Target, an alpha-glucosidase C-terminal domain-containing protein from Membranihabitans marinus: MQSGSVEVLHVNPDKNLFFFRRFAEEDPGEILVLLNFSNSEQAFEFELARAGRYHAVLTDEDWDLEEGSYSSTIPGSTARVLKRIGE

Starting binder, a nanobody: QVQLVESGGGVVQAGGSLRLSCAASGSDFEILLMAWYRQAPGNVRRLVAAIFPADGLTNYEDSVRGRFTISRDNAENTVSLQMNSLKPEDTAIYYCNVISLDRRTGKVDESWGQGTQVTVSS

The two are predicted to dock like this:
């Protein structure tokens, strides 16, 4: 592998969801990727370990997120990408 | 900033095969995710398959699992989609999608190809 560390946070085969985190020592922050390979909107939960400002790459929005548990939904056949950009 | 060039589409009979390719080019970037989407007439663009270059992990939507194989060429930032046992419902415009990290700015960007038509006749 040529481009940093990947940690799989959640794989739910019943919902066909992949959720992973990517980081490297050279990068300023982490990247969270969620992929829904199913045809249906799916609910998901995850633990956010680092509070901060996150950029939602695919929607070009910024979010201020706290540490803790999150519940949300993702449309079928789509992806969401968040890049941590600050505190 | 990343440019994507797709190739390999065409017309094929049901049961046939096609191989799509997508080459990513640009300066000083890192590919975080390579994926194929497809858009059938009258429908939204839908995720089909993805590969994570860092560890080679792949996954597929259920209707193509076992028939389609996504793969990556190590030296060329190229992703391919081998499509076997094609069915009429696979008819769509197929789009290459790349999530990349710009090493100069630290920004994460999404890039799309222009799309390549796949038509499966019965």
């Amino acid at each position: 592998m040529q481009s940093g560390s990947v940690e799989v946070l959640h794989v739910n085969p019943d919902k066909n969801l992949f959720f992973f985190r990517r980081f490297a020592e050279e990068d300023p922050g982490e990247i969270l990727v969620l992929l829904n390979f199913s045809n249906s909107e799916q609910a998901f939960e995850f633990e956010l370990a680092r509070a901060g400002r996150y950029h939602a790459v695919l929607t070009d929005e910024d979010w201020d997120l706290e540490e803790g548990s999150y519940s949300s939904t993702i449309p079928g056949s789509t992806a969401r990408v968040l890049k941590r950009i600050g505190e | 900033q990343v440019q994507l060039v797709e190739s390999g589409g065409g017309v094929v009979q049901a049961g046939g095969s096609l191989r799509l390719s997508c080459a990513a080019s640009g300066s000083d970037f890192e590919i975080l995710l390579m994926a194929w989407y497809r858009q059938a007439p009258g429908n939204v663009r839908r995720l089909v398959a993805a590969i994570f270059p860092a560890d080679g992990l792949t996954n597929y939507e259920d209707s193509v699992r076992g028939r389609f194989t996504i793969s990556r060429d190590n030296a060329e930032n190229t992703v391919s989609l081998q499509m076997n046992s094609l069915k009429p419902e696979d008819t769509a415009i197929y789009y290459c999608n790349v999530i990349s990290l710009d090493r100069r700015t630290g920004k994460v960007d999404e890039s799309w190809g222009q799309g390549t038509q796949v038509t499966v006749s019965s």

The site spanned the target's strands and adjoining loops. Target F18, F20, I31, L35, F37 and V81 formed a hydrophobic surface, accompanied by polar N16 and S77 and charged R22 and K83. The binder engaged it with all three CDRs and part of its framework. Every structure and binding outcome here was computed, and none was measured. Numbering is sequential along each chain, and residues belong to the binder unless marked as the target's. Each mutant was made from, and compared with, the best design so far, called the baseline.

Introducing P53→N and L57→F in CDR2 gave a predicted improvement in binding. Position 53 made no lasting target contact as either residue. L57 had rested against target F18, whereas the larger F57 also reached target F20, and F52 traded target F18 for V33. Broader aromatic contact may have helped, but neither swap was tested alone here. Both entered the baseline.

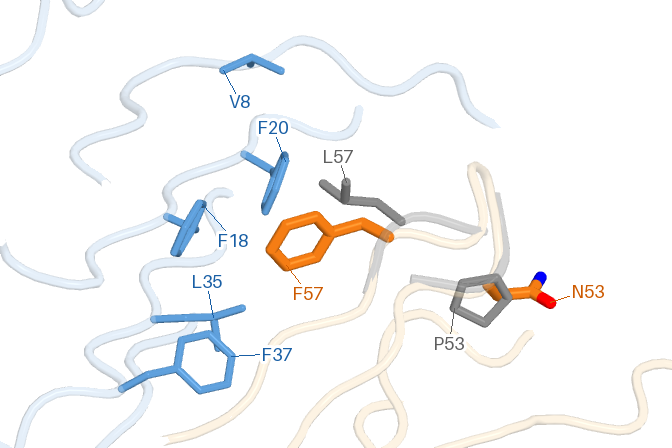
L57→F and P53→N near target F18 and F20, with old side chains in gray, new ones in orange and target residues in blue. The close-ups each come from a single predicted structure, whose polar contacts are dashed; the text goes by what most predictions agree on, which may be fewer bonds.

N59→Y in CDR2 was a large loss for predicted binding. N59 had hydrogen-bonded to target N16 while lying against F18 and F37, and the mutant could not be placed reliably on the target. A bulky ring may have been a poor substitute for a small amide at this polar edge. The baseline stood.

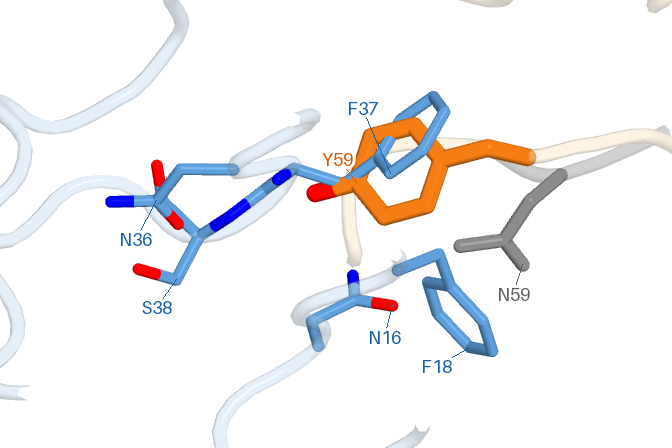
N59→Y, laid onto the baseline pose, near target N16, F18 and F37.

F52→L in CDR2 with L101→I and V108→M in CDR3 produced predicted binding equivalent to the baseline's. L52 kept target F20 but exchanged V33 and L35 for V6 and F18. I101 settled against target R22 and I31, where L101 had only grazed M1 and R22, and M108 exchanged target K83 for V81. These hydrophobic swaps seemed to redistribute contact without net benefit, and none was kept.

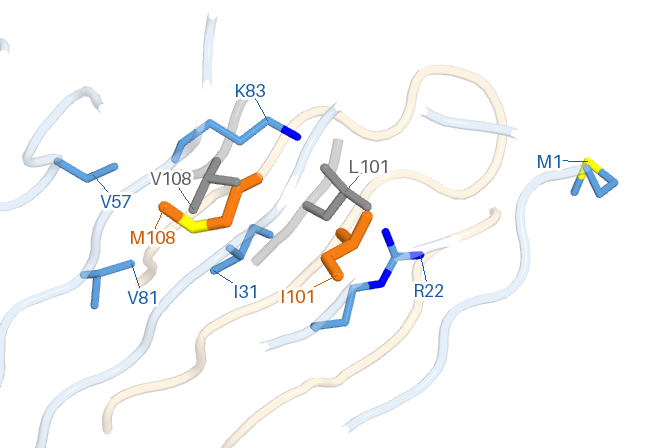
V108→M and L101→I near target R22, I31, V57 and V81.

With L33→A in CDR1, F57→L and G106→S in CDR3, the modelled complex seemed far more loosely bound. No dependable binding arrangement emerged. L33 had covered target L35, F57 had met target F18 and F20, and G106 had only brushed the target. Shortening the hydrophobic side chains could have left gaps, though the swaps were not separated. The mutant was discarded.

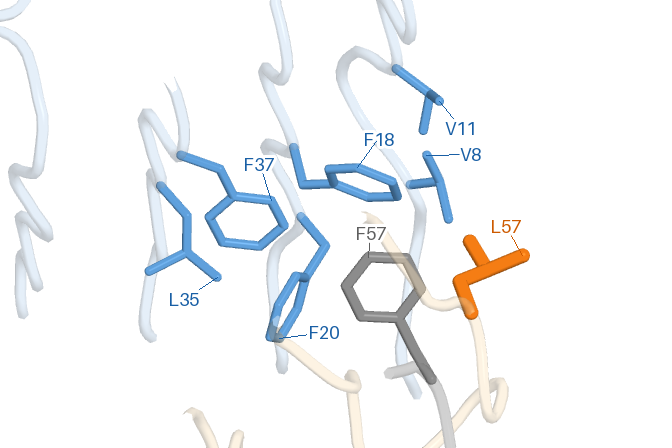
F57→L near target F18 and F20.

N59→V, together with R103→S and E110→S in CDR3, was predicted to impair binding severely. V59 still touched target F18 and F37 but could not hydrogen-bond to N16, and the backbone of Y60 lost its bond to that target residue too. S103 gave up target M1, and S110 retained only a faint contact with target L58. Disruption around target N16 was one plausible cause among these, and the swaps were dropped.

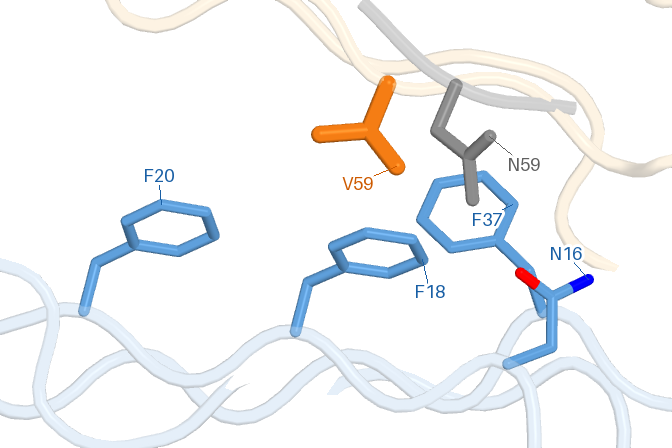
N59→V near target N16, F18 and F37.

As for N59→F, the binder ended up binding far worse in the prediction. Its position on the target became uncertain. Phenylalanine might have complemented target F18 and F37, but it offered no polar group to N16. The matching result with tyrosine suggested that the hydroxyl had not been the problem. N59 stayed.

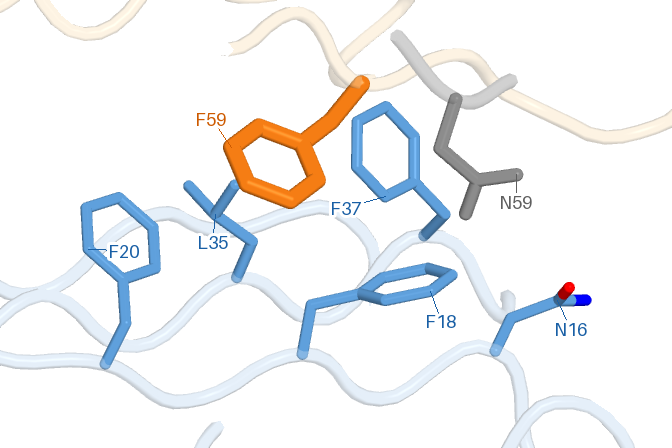
N59→F near target N16, F18 and F37.

Introducing N59→L brought a steep decline in predicted binding. Again the complex had no well-defined arrangement. Leucine is close to asparagine in size and shape, so this swap pointed to the loss of polarity beside target N16, beyond any effect of bulk. The baseline was unchanged.

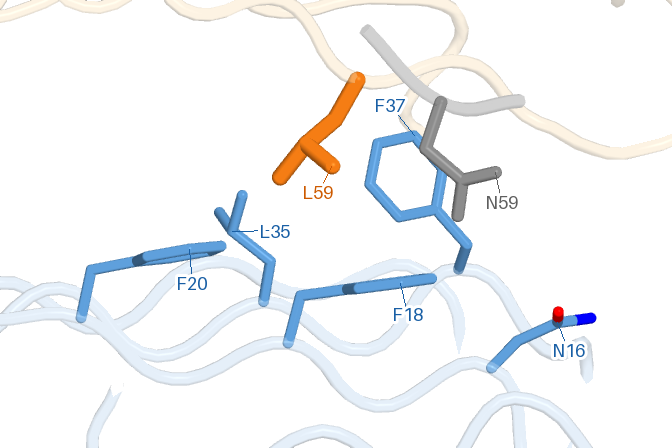
N59→L near target N16, F18 and F37.

G106→D was a gain for predicted binding. Glycine had only skimmed target M1 and K83, whereas the new carboxylate formed a salt bridge with K83. That attraction apparently outweighed the like charge of nearby target D27. CDR2 also adjusted: F52 returned from target V33 to F18, F57 lost target F20, and N59 lost target F18. This single swap was carried forward.

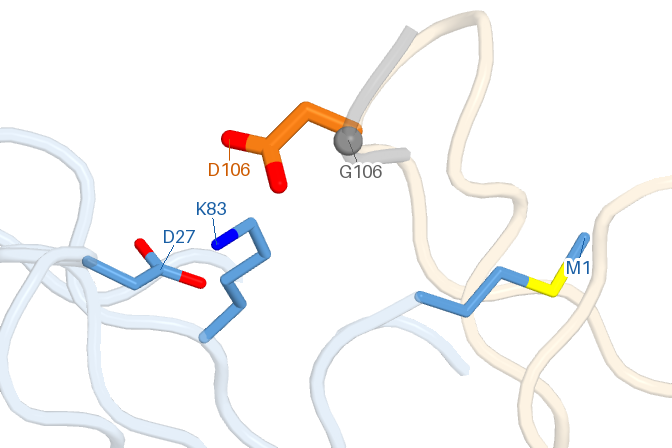
G106→D near target D27 and K83.

R103→Y, compared with the new baseline, produced equivalent predicted binding. Arginine had made glancing contact with target Q2 and S3, and tyrosine hydrogen-bonded to Q2. A bond to the probably flexible end of the target chain may have been worth little. R103 was retained.

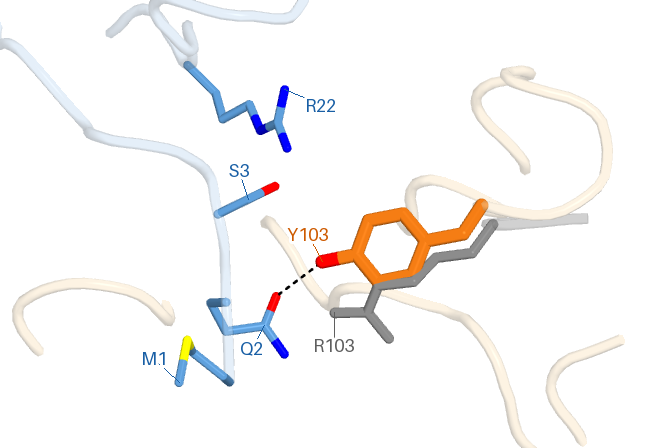
R103→Y near target Q2 and S3.

With I99→Y and V108→N in CDR3, the modelled complex seemed much more loosely bound. Y99 kept target V81 and added L58, but N108 touched only target I31, losing the contacts valine had made with V57 and K83. L32 also left target I31, and framework R46 lost its hydrogen bond to target S77. An amide may have suited this hydrophobic patch poorly, or the tyrosine may have crowded it. Neither swap was kept.

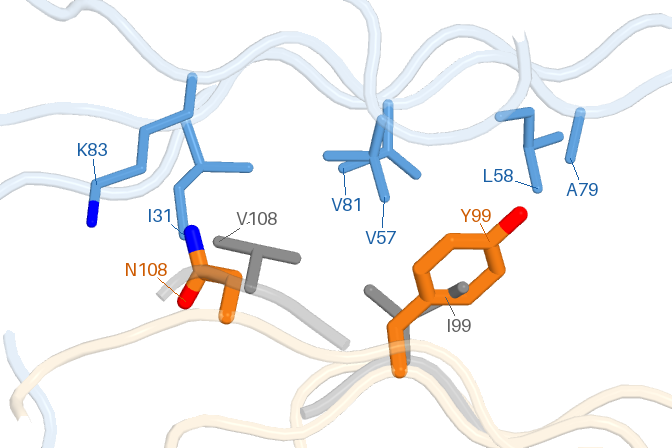
V108→N and I99→Y near target I31, V57, L58 and V81.

D28→E in CDR1, A50→K in CDR2 and I99→M were together predicted to impair binding greatly. The mutant had no trustworthy placement. D28 had made no persistent target contact, while A50 had sat against target F37 and I99 against target V81. A long, charged lysine in the space of a methyl group was the likeliest difficulty, though it was not isolated. The baseline remained.

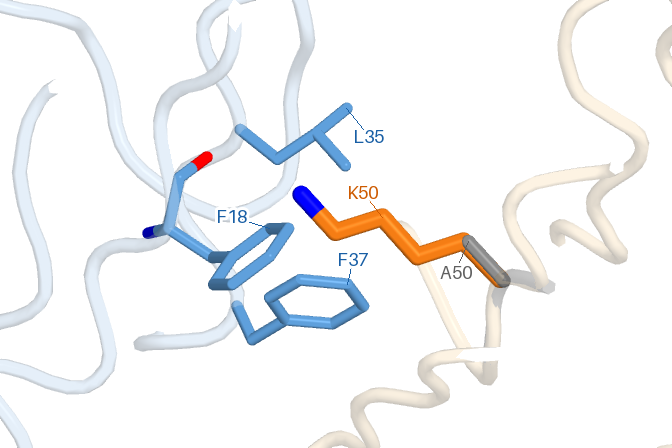
A50→K, laid onto the baseline pose, near target F18, L35 and F37.

As for N59→T with L101→M, the binder ended up with far weaker predicted binding. No settled complex was obtained. N59 had contacted target N16 and F37, and L101 target I31. Threonine is polar, but its short, branched side chain may not have replaced the amide adequately, and a contribution from methionine could not be excluded. Both were rejected.

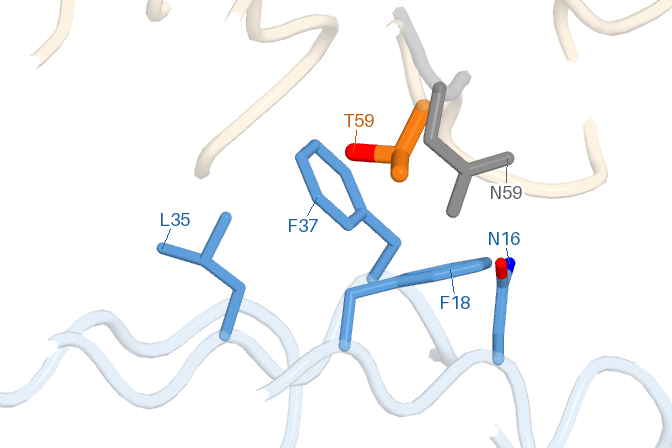
N59→T near target N16, F18 and F37.

Introducing F57→L alone gave no appreciable shift in predicted binding. Leucine lay against target F20 instead of F18, and N59 regained target F18. The ring was therefore dispensable in this background. That cast doubt on F57 as the source of the first gain, and made L33→A or G106→S likelier causes of the loss in their shared mutant. F57 stayed in the baseline.

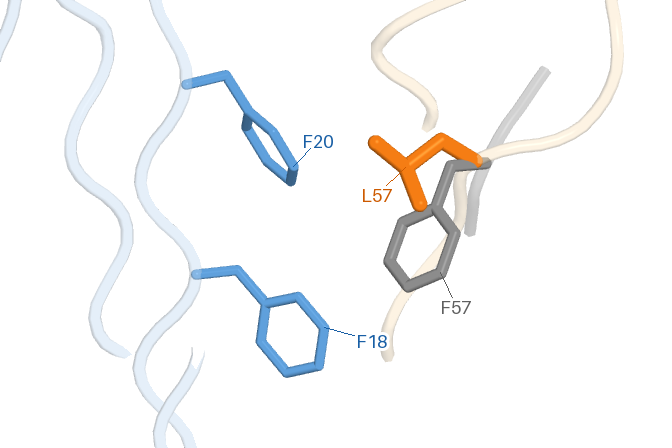
F57→L near target F18 and F20.

The combination of D28→W, F57→W and N59→W was a heavy loss for predicted binding. The mutant could not be positioned with any certainty. Large indoles replaced a residue without steady target contact, the ring against target F18, and the amide bonded to target N16. Earlier aromatic swaps at 59 suggested that W59 alone could account for the result. None was adopted.

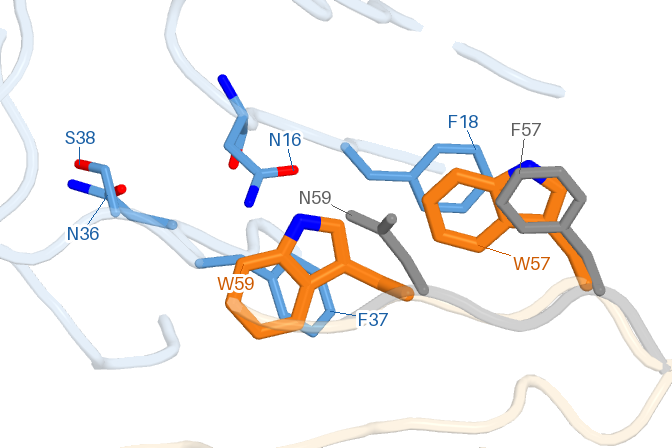
N59→W and F57→W, laid onto the baseline pose, near target N16, F18 and F37.

F52→H with N59→Q produced predicted binding on a par with the baseline's. H52 kept target F20 but lost F18 and L35. Q59 kept target F37 without the hydrogen bond to N16, so that particular bond was not essential here. Glutamine may have been tolerated because it preserved an amide in a polar setting, although the contacts did not explain why their loss cost so little. The baseline was kept.

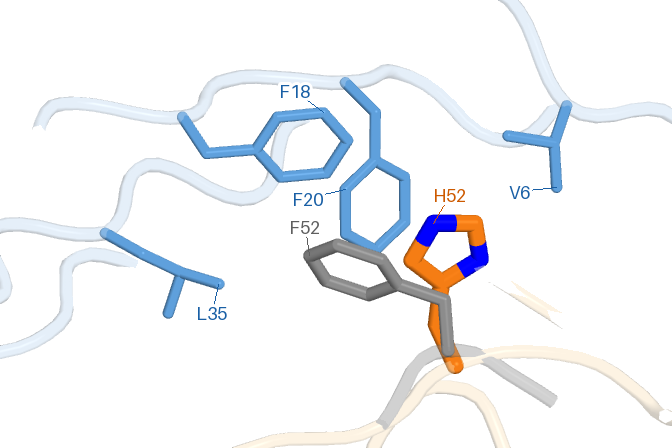
F52→H near target F18, F20 and L35.

With F52→L and D55→N in CDR2 and L101→Y, the modelled complex seemed more tightly bound. L52 kept target F18 and F20 while losing L35, and position 55 had no steady target contact before or after. L101 had touched target I31, whereas Y101 also lay against R22 and G29 and hydrogen-bonded to the G29 backbone. R103 gained a salt bridge with target D27, and D106 met target P28. Tyrosine's combination of a broad ring and a hydroxyl offered the clearest explanation, but the credit belonged to the swaps as a group. All three were carried forward.

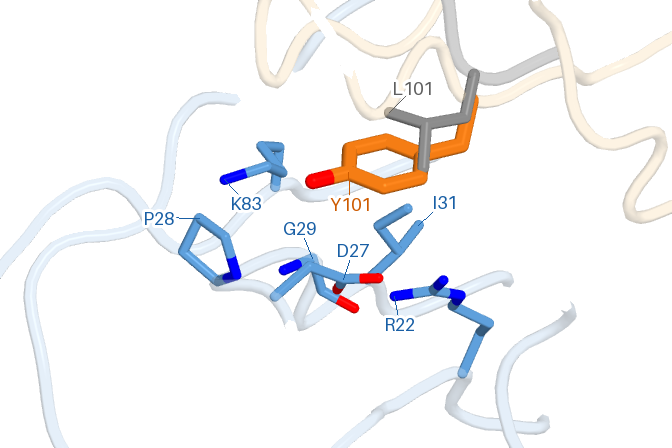
L101→Y near target R22, G29 and I31.

That mutant was the best design overall and was predicted to bind far better than the start, with a confidently modelled interface. It carried F52→L, P53→N, D55→N, L57→F, L101→Y and G106→D.

Final binder: QVQLVESGGGVVQAGGSLRLSCAASGSDFEILLMAWYRQAPGNVRRLVAAILNANGFTNYEDSVRGRFTISRDNAENTVSLQMNSLKPEDTAIYYCNVISYDRRTDKVDESWGQGTQVTVSS

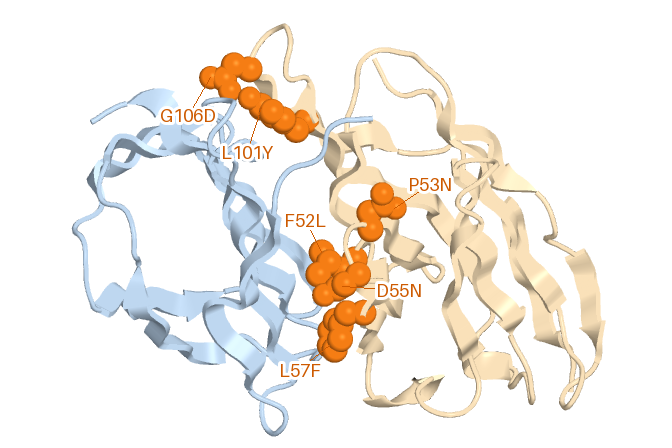
The final complex, with the target in pale blue, the binder in pale orange and side chains differing from the start as orange spheres.

For this target, the predictions favored hydrophobic cover of the strands, with polar partners at the margins. L33, L47, A50, L52 and F57 covered target F18, F20, L35 and F37, while L32, I99 and V108 covered target I31, V57 and V81. Positions 52 and 57 accepted either leucine or phenylalanine. The salt bridge from E30 to target R22 and the framework hydrogen bonds to target N16 and S77 were present at both start and finish. The best-supported addition was aspartate at 106, facing target K83, and tyrosine at 101 beside the target G29 loop was favored in combination.

Position 59 appeared to need an amide, with asparagine the safest choice, and the predictions argued strongly against aromatic or aliphatic residues there. On weaker evidence from combined swaps, they also disfavored shortening L33, putting a long, charged side chain at 50, and pairing a bulkier residue at 99 with a polar one at 108.